Scientist: A tyrosine, the second of an adjacent pair, marks the site we are considering on Ribonuclease VapC.

The target sequence is: MKVFIDTSVLIRHYYGVDKSIRLLNFALNENDAVISPNVIEETFFKLLYIETERLFGKTGKYAVKDRFLKHREKFRSVEKYIVGFIIENVESGIIELLNVNSEILRKSVEIGFNYGLLPNDALIAAACKHYGIKKIATFDDDFRKVDFLEIITLHE

The starting minibinder, 64 residues long, is: KRKYIAKLSPPKYEDLKESLKQLKAILKQIENGDDDDFDGIEIEIIREAIEIIEESLEKYDDDD

Backbone model:
Amino acid sequence: MKVFIDTSVLIRHYYGVDKSIRLLNFALNENDAVISPNVIEETFFKLLYIETERLFGKTGKYAVKDRFLKHREKFRSVEKYIVGFIIENVESGIIELLNVNSEILRKSVEIGFNYGLLPNDALIAAACKHYGIKKIATFDDDFRKVDFLEIITLHE
Amino acid sequence: KRKYIAKLSPPKYEDLKESLKQLKAILKQIENGDDDDFDGIEIEIIREAIEIIEESLEKYDDDD
Repeated sequence: MKVFIDTSVLIRHYYGVDKSIRLLNFALNENDAVISPNVIEETFFKLLYIETERLFGKTGKYAVKDRFLKHREKFRSVEKYIVGFIIENVESGIIELLNVNSEILRKSVEIGFNYGLLPNDALIAAACKHYGIKKIATFDDDFRKVDFLEIITLHE
Repeated sequence: KRKYIAKLSPPKYEDLKESLKQLKAILKQIENGDDDDFDGIEIEIIREAIEIIEESLEKYDDDD
């Protein structure tokens, strides 16, 4: 069964959240894990933001660009996660990377307006609908209103 | 069918604990109106980061 992996799972996995580790292991080992390109991009972007605030403290507006451009070596753990975990698992076939075409993009705008989803969530939902993916691993409550997606939960 | 998943080391406990203090201090300054350098998207990322780091630290509260 295909299970879409949302950004919220990957970010929490990076920081070692036990719930995310278990959920991701379930999706990868017991199912067929899939992601879309925007999930990789969003994960990279959010990790850069969080790491900037974590490593440099209060930096102010637009500081992420400045800190990353000047101190890239301090962000190598993000590179290791994006490339060494996500992309390498895509290249090995453990994670399927979905294509996003203009049909999916059109549907994502429709879904965003119909379900009240911001663009990245709407794109995820549209890709899932287009490829017939009915299950999503996420900690984002916004997907609860999407009636064609089942949010996977692990019994604790 | 079992697949090997490379285990990546999260940031260390002491680093996360210090980061949490910094992020909470930043958020408090923004909420008090003392700092307007952050837009709404940046504020939401800071709130999400606090939540995630708190969740990550939960595993240390039980044993260490």

Colleague: All structures and binding changes here are computed rather than measured, and reflect how a structure prediction model rates each variant's interface.

Scientist: What do the binder mutations P11F, E48L and S56A do?

Colleague: This variant is expected to be a stronger binder and becomes the parent sequence. The starting binder has no reliable placement, but now its loop residue Phe11 rests against target Tyr14, Tyr15 and Arg54. On its second helix, Ala56 meets target Tyr15, and Leu48 makes glancing contacts. Added nonpolar surface plausibly suits the tyrosines, though no mutation is isolated.

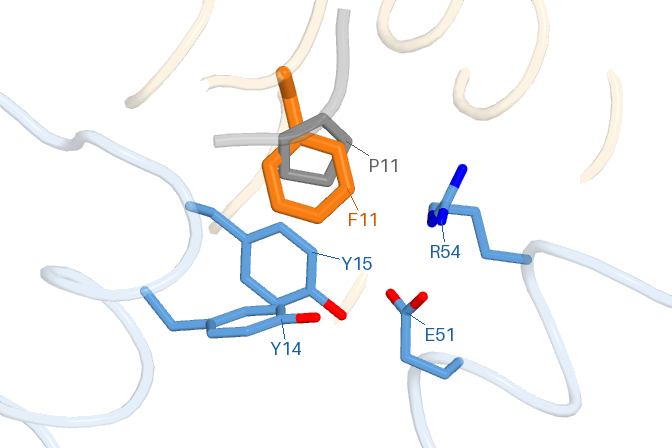
P11F with target Tyr14, Tyr15 and Arg54, showing the old side chain in gray, the new in orange and the target's residues in blue. These views use one predicted model apiece and draw its polar contacts as dashes; only those that persist from model to model count as bonds in the text.

Scientist: What about S9V, S19R and F38Y?

Colleague: That variant is far less likely to bind, by the model, and is dropped. In the parent sequence, Ser19 on the first helix hydrogen-bonds to target Arg54, while loop residues Ser9 and Phe38 only brush the target. The variant has no dependable placement. Two arginines side by side may repel.

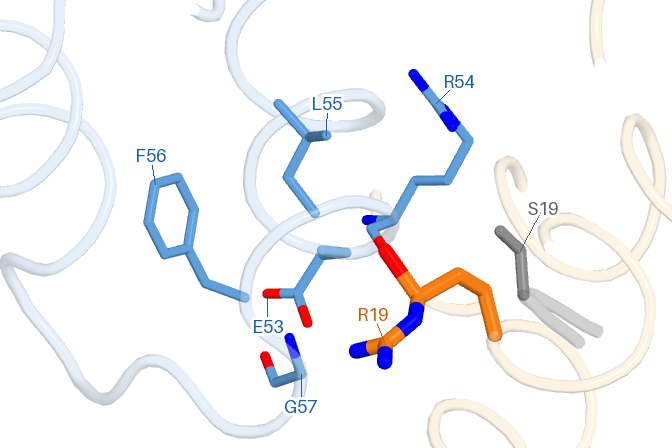
S19R near target Glu53 and Arg54.

Scientist: And Y4L, S19Y, I45Y and E55W?

Colleague: They come out far behind in the prediction, with no convincing complex. Binder Tyr4 normally lies against target Asn25, Ser19 against target Arg54, and Ile45 against target Tyr49 and Ile50. Binder Glu55 forms a salt bridge with target Arg12, which tryptophan cannot do. Any of these disruptions could matter.

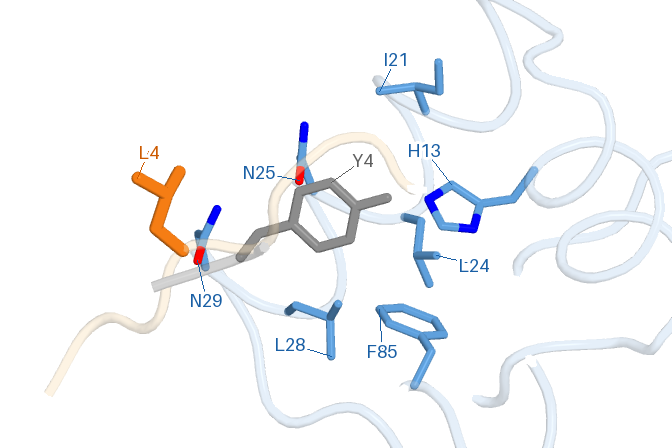
Y4L near target Asn25, Leu28 and Asn29.

Scientist: How do Y4F, E51I and A56N fare?

Colleague: They are computed to be strongly unfavorable, leaving the binder's position uncertain. The binder gives up Tyr4's hydroxyl and Glu51's salt bridge to target Arg12, and puts a polar amide where alanine meets target Tyr15. Losing the charge pair is one plausible cause.

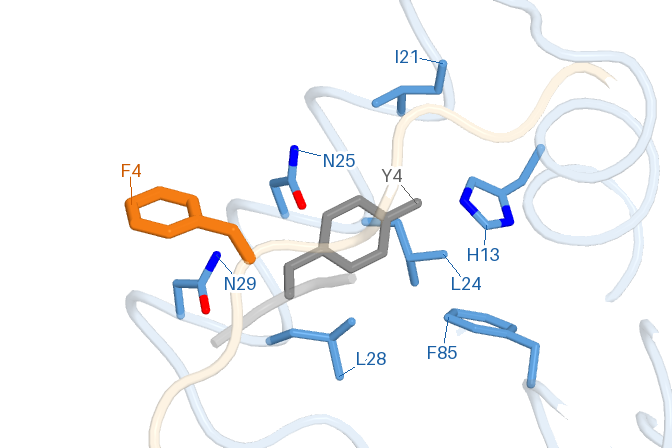
Y4F near target Asn25, Asn29 and Phe85.

Scientist: What happens with F11P and E42T?

Colleague: The prediction is about level, so the parent sequence stays. Binder Pro11 keeps target Tyr15 and Arg54 but loses Tyr14, while binder Pro10 also reaches the target's Tyr15. Binder Thr42 gives up glutamate's hydrogen bonds to target Thr59 and Gly60, but removes a negative charge near target Glu53. Gains and losses may cancel.

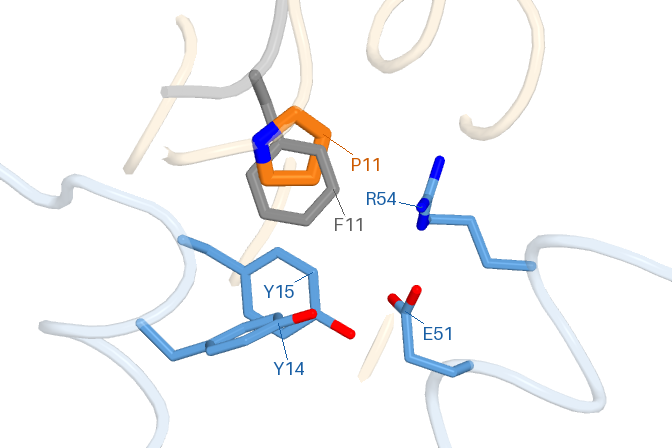
F11P beside target Tyr14, Tyr15 and Arg54.

Scientist: And I52V with K59S?

Colleague: Predicted binding is essentially unchanged, and the pair is not adopted. Though smaller, binder Val52 still touches target Ile11, Arg12 and Tyr15. At binder position 59, a hydrogen bond simply moves from the backbone of target Gly16 to that of Asp18.

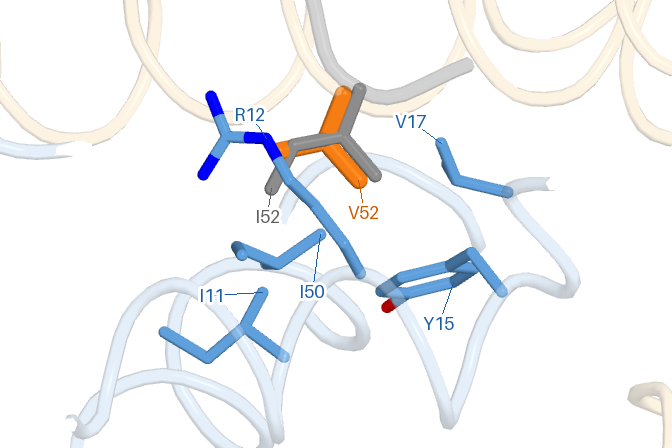
I52V beside target Ile11, Arg12 and Tyr15.

Scientist: What of K1N, K3L, N32S and I41E?

Colleague: This variant comes out ahead in the prediction and becomes the parent sequence. In the binder's opening loop, Leu3 settles against target Asn29, which lysine only grazes. The other positions have no steady target contact before or after, so the contacts explain little of the gain.

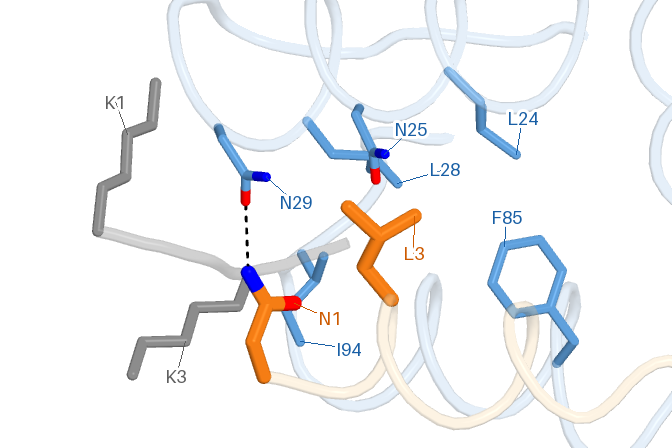
K3L and K1N near target Leu28, Asn29 and Ile94, with the old binder laid onto the new pose.

Scientist: How about I5G, K7G and S19R?

Colleague: That is expected to be a much weaker binder, and it cannot be placed reliably. Binder Ile5 and Lys7 have no lasting contacts to lose, though glycines may loosen their loop. Arginine again replaces the serine bonded to target Arg54, so repulsion is again a suspect.

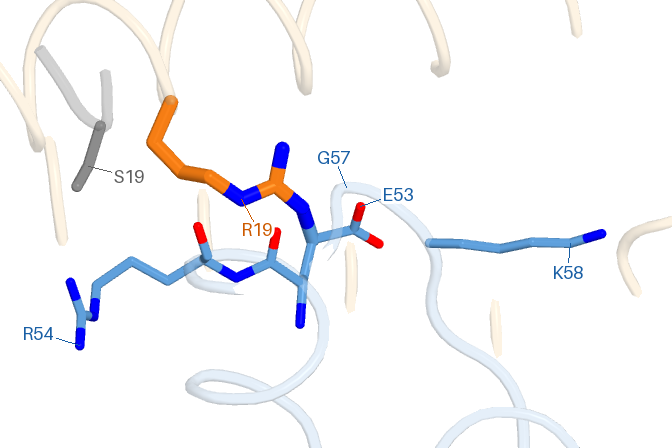
S19R near target Glu53, Arg54 and Lys58.

Scientist: What do R2V, Q29E, D37Q and I52Y give?

Colleague: They are computed to be very unfavorable, and no trustworthy complex emerges. Binder Ile52 normally fits against target Ile11, Arg12 and Tyr15, where tyrosine may be too large. But binder Asp37 also touches target Lys61, and binder Arg2 skims target Ile94, so the cause is unsettled.

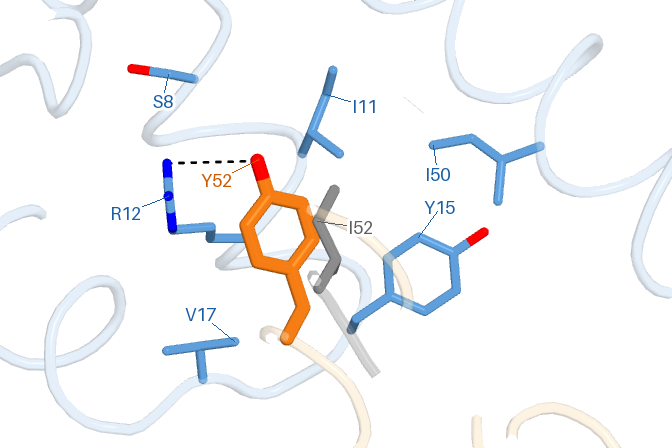
I52Y beside target Ile11, Arg12 and Tyr15.

Scientist: And S9V, Q22R, E42D and K59Q?

Colleague: That variant is far more likely to bind, by the model, and all its mutations are carried forward. The binder shifts. Its Arg22 replaces a marginal contact with a salt bridge and backbone hydrogen bond to target Glu53. Its Asp42, shorter than glutamate, leaves that same acid to bond with target Tyr49 and Lys61, and its Asp39 also pairs with that lysine. Binder Val9 sits more firmly on target Tyr14 and reaches Ser77, while binder Gln59 gains hydrogen bonds to the target backbone at Gly16 and Asp18. Better charge matching probably contributes.

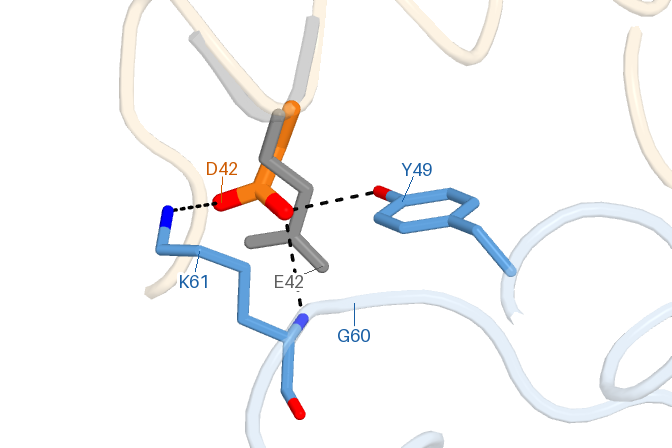
E42D near target Tyr49, Gly60 and Lys61, with the old binder laid onto the new pose.

Scientist: What follows from L3M, V9N, D15E and I52W?

Colleague: They fall far behind in the prediction. Binder Glu15 lacks aspartate's salt bridge to target Arg54, and binder Asn9 only skims target Tyr14 and Ser77. Binder Trp52 exchanges target Tyr15 for Ile50, perhaps because of its bulk. Binder Met3 gains target Asn29 and Ile94, apparently without compensating.

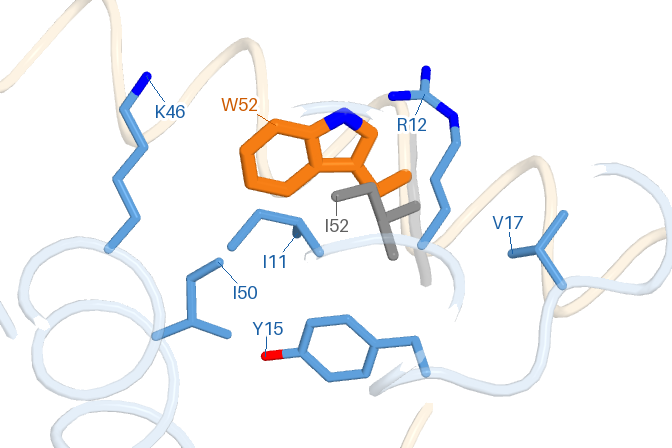
I52W beside target Ile11, Arg12, Tyr15 and Ile50.

Scientist: And L3F, I52F and D62F?

Colleague: This is expected to be a weaker binder. Binder Phe52 keeps isoleucine's partners and adds target Ile50, binder Phe3 gains target Leu28 and Ile94, and binder Phe62 finds no steady partner. The contacts do not clearly explain the decline, although binder Ser19 no longer leans on target Arg54.

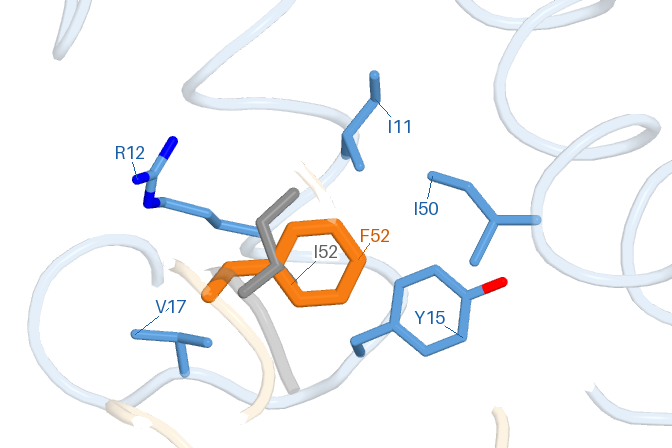
I52F beside target Ile11, Arg12, Tyr15 and Ile50.

Scientist: What about I26K and E55D?

Colleague: They are computed to be roughly neutral and are not kept. Binder position 26 only brushes target Thr59 either way. Binder Asp55 preserves the salt bridge to target Arg12 and the contact with Val17, suggesting that either acid serves.

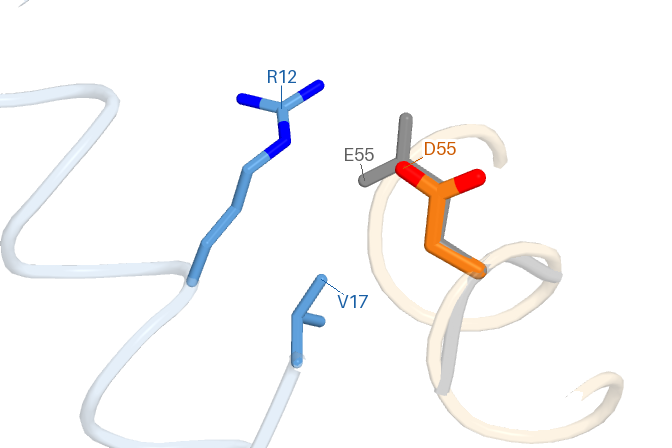
E55D with target Arg12 and Val17.

Scientist: How do L8E and D42F compare?

Colleague: The variant is much less likely to bind, by the model. Binder Glu8 loses leucine's contacts with target Tyr81 and Phe85, an aromatic surface presumably ill suited to an acid. Binder Phe42 lies against target Tyr49, Thr59 and Gly60, but the salt bridges from binder positions 39 and 42 to target Lys61 disappear.

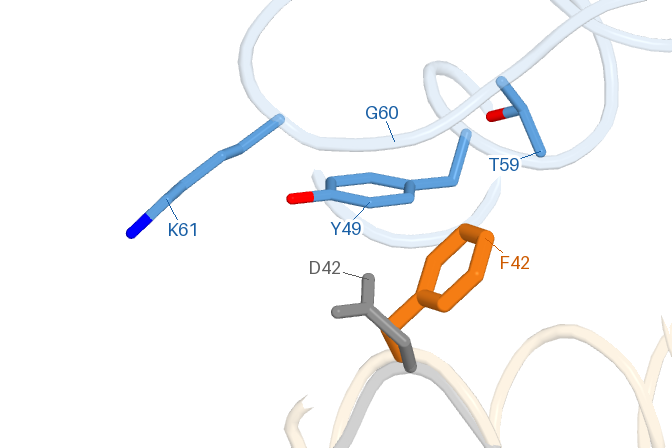
D42F with target Tyr49, Thr59, Gly60 and Lys61.

Scientist: And I5M, D15E, L16I and D62E?

Colleague: They come out behind in the prediction. Binder Met5 touches target Phe85 in place of His13, Asn25 and Leu28, possibly a poorer fit. Here binder Glu15 retains the salt bridge to target Arg54, so the longer acid need not break it. Binder positions 16 and 62 stay peripheral.

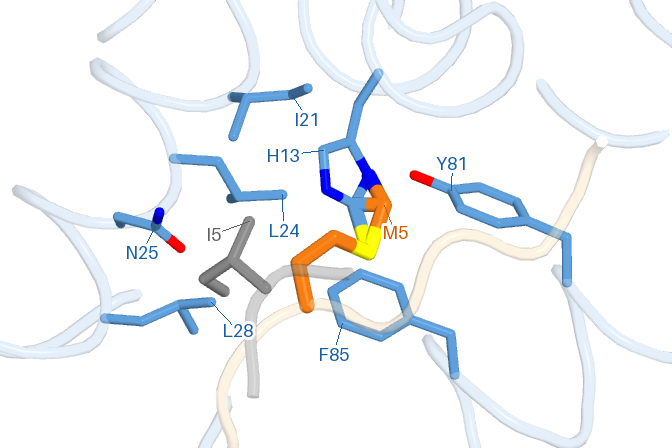
I5M near target His13, Asn25, Leu28 and Phe85.

Scientist: What is the effect of F11Q, L48Y and E55V?

Colleague: It is computed to be unfavorable. Binder Tyr48 makes fuller contact than leucine, reaching target Ser8, Ile11 and Lys46. However, binder Gln11 leaves the target's tyrosine pair, and binder Val55 keeps target Val17 but cannot form a salt bridge with Arg12. Those losses may outweigh the gain.

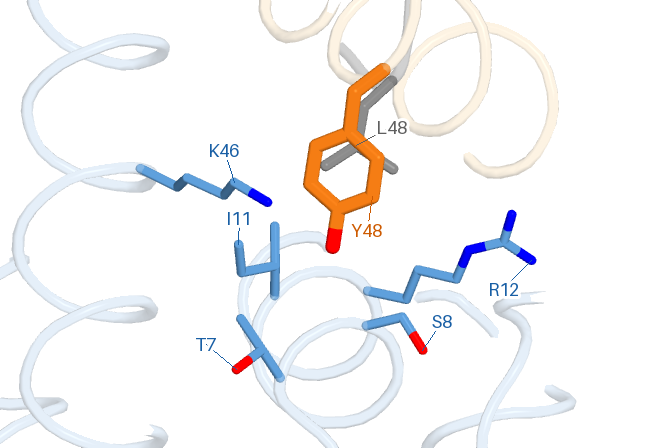
L48Y near target Ser8, Ile11 and Lys46.

Scientist: And F11M, R22V and D42E?

Colleague: A much weaker binder is expected. Binder Met11 loses target Tyr14, and binder Val22 forfeits arginine's bonds to target Glu53. Binder Glu42 merely grazes target Tyr49 and Lys61, where aspartate bonds to both, suggesting that length matters there as well as charge.

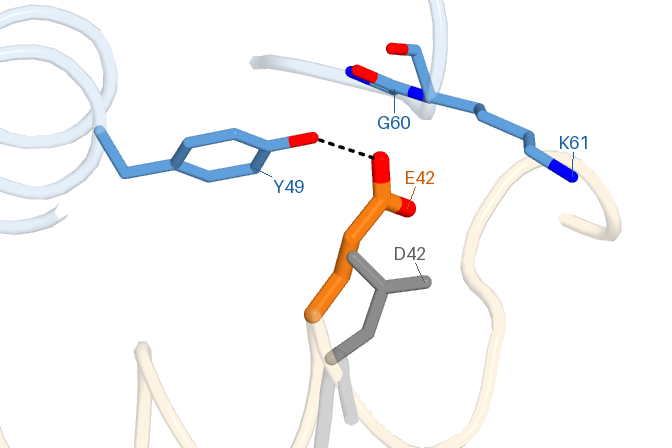
D42E with target Tyr49, Gly60 and Lys61.

Scientist: What about I5S, K7N, F38N and D39E?

Colleague: This variant is less likely to bind, by the model. Polar replacements remove binder Ile5's contacts with target His13, Asn25 and Leu28, and binder Phe38's with target Thr59 and Gly60. Neither binder Glu39 nor Asp42 forms a salt bridge with target Lys61. Binder Asn7 adds only faint contacts, probably too little to compensate.

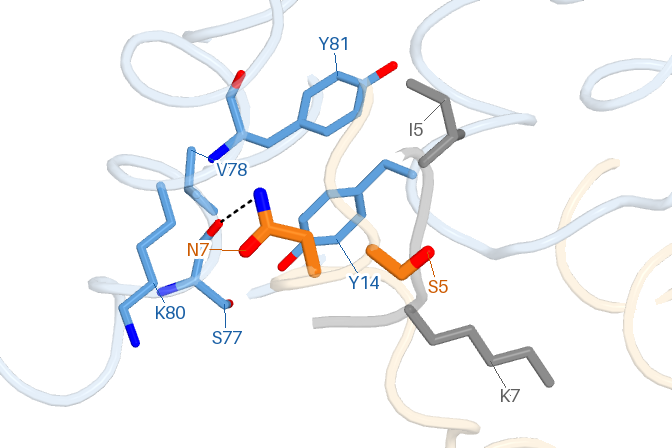
I5S and K7N near target Tyr14, Lys80 and Tyr81, with the old binder laid onto the new pose.

Scientist: And I52V with A56K?

Colleague: The pair comes out ahead in the prediction and is kept. Where alanine skims target Tyr15 and Val17, binder Lys56 reaches the backbone of target Gly16 and hydrogen-bonds to it. Binder Val52 retains target Arg12 and Tyr15 but loses Ile11, and binder Glu44 gains a salt bridge to target Lys46. The earlier level result for I52V with K59S points toward the new lysine, though the parent sequence differs.

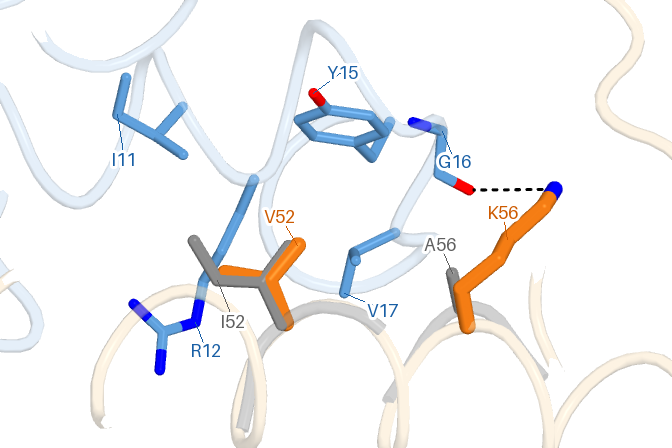
I52V and A56K with target Arg12, Tyr15 and Gly16.

Scientist: Which design is best overall?

Colleague: That one, which is expected to be a much stronger binder than the start and has a confidently predicted interface.

Its sequence is: NRLYIAKLVPFKYEDLKESLKRLKAILKQIESGDDDDFDGEDIEIIRLAIEVIEEKLEQYDDDD

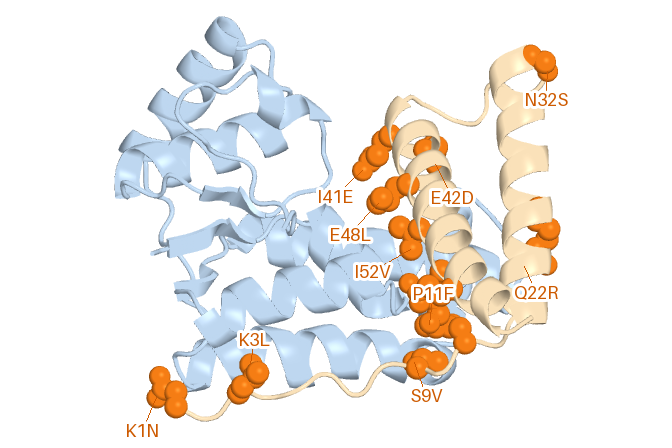
The whole final complex, with the target in pale blue, the binder in pale orange and side chains that differ from the start as orange spheres.

Scientist: So what does this target want from a binder?

Colleague: The mutations come in groups, so individual roles are inferred, but the predictions favor matched charges. That means binder Arg22 for target Glu53, binder Asp15 for target Arg54, binder Asp39 and Asp42 for target Lys61, and acids at binder positions 51 and 55 for target Arg12. Binder Lys56 and Gln59 supply hydrogen bonds to the target backbone around Gly16.

They also favor nonpolar loop residues: binder Leu8 against target Tyr81, binder Phe38 against target Thr59 and Gly60, and binder Phe11 on target Tyr14 and Tyr15, though proline appears tolerable there. Binder position 52 does best with valine or isoleucine, and position 19 with serine.

On the binder, the predictions argue against aromatic rings at 52, bulky residues at 19, polar replacements for the nonpolar loop contacts, and giving up the charges that face target Arg12, Glu53 and Lys61.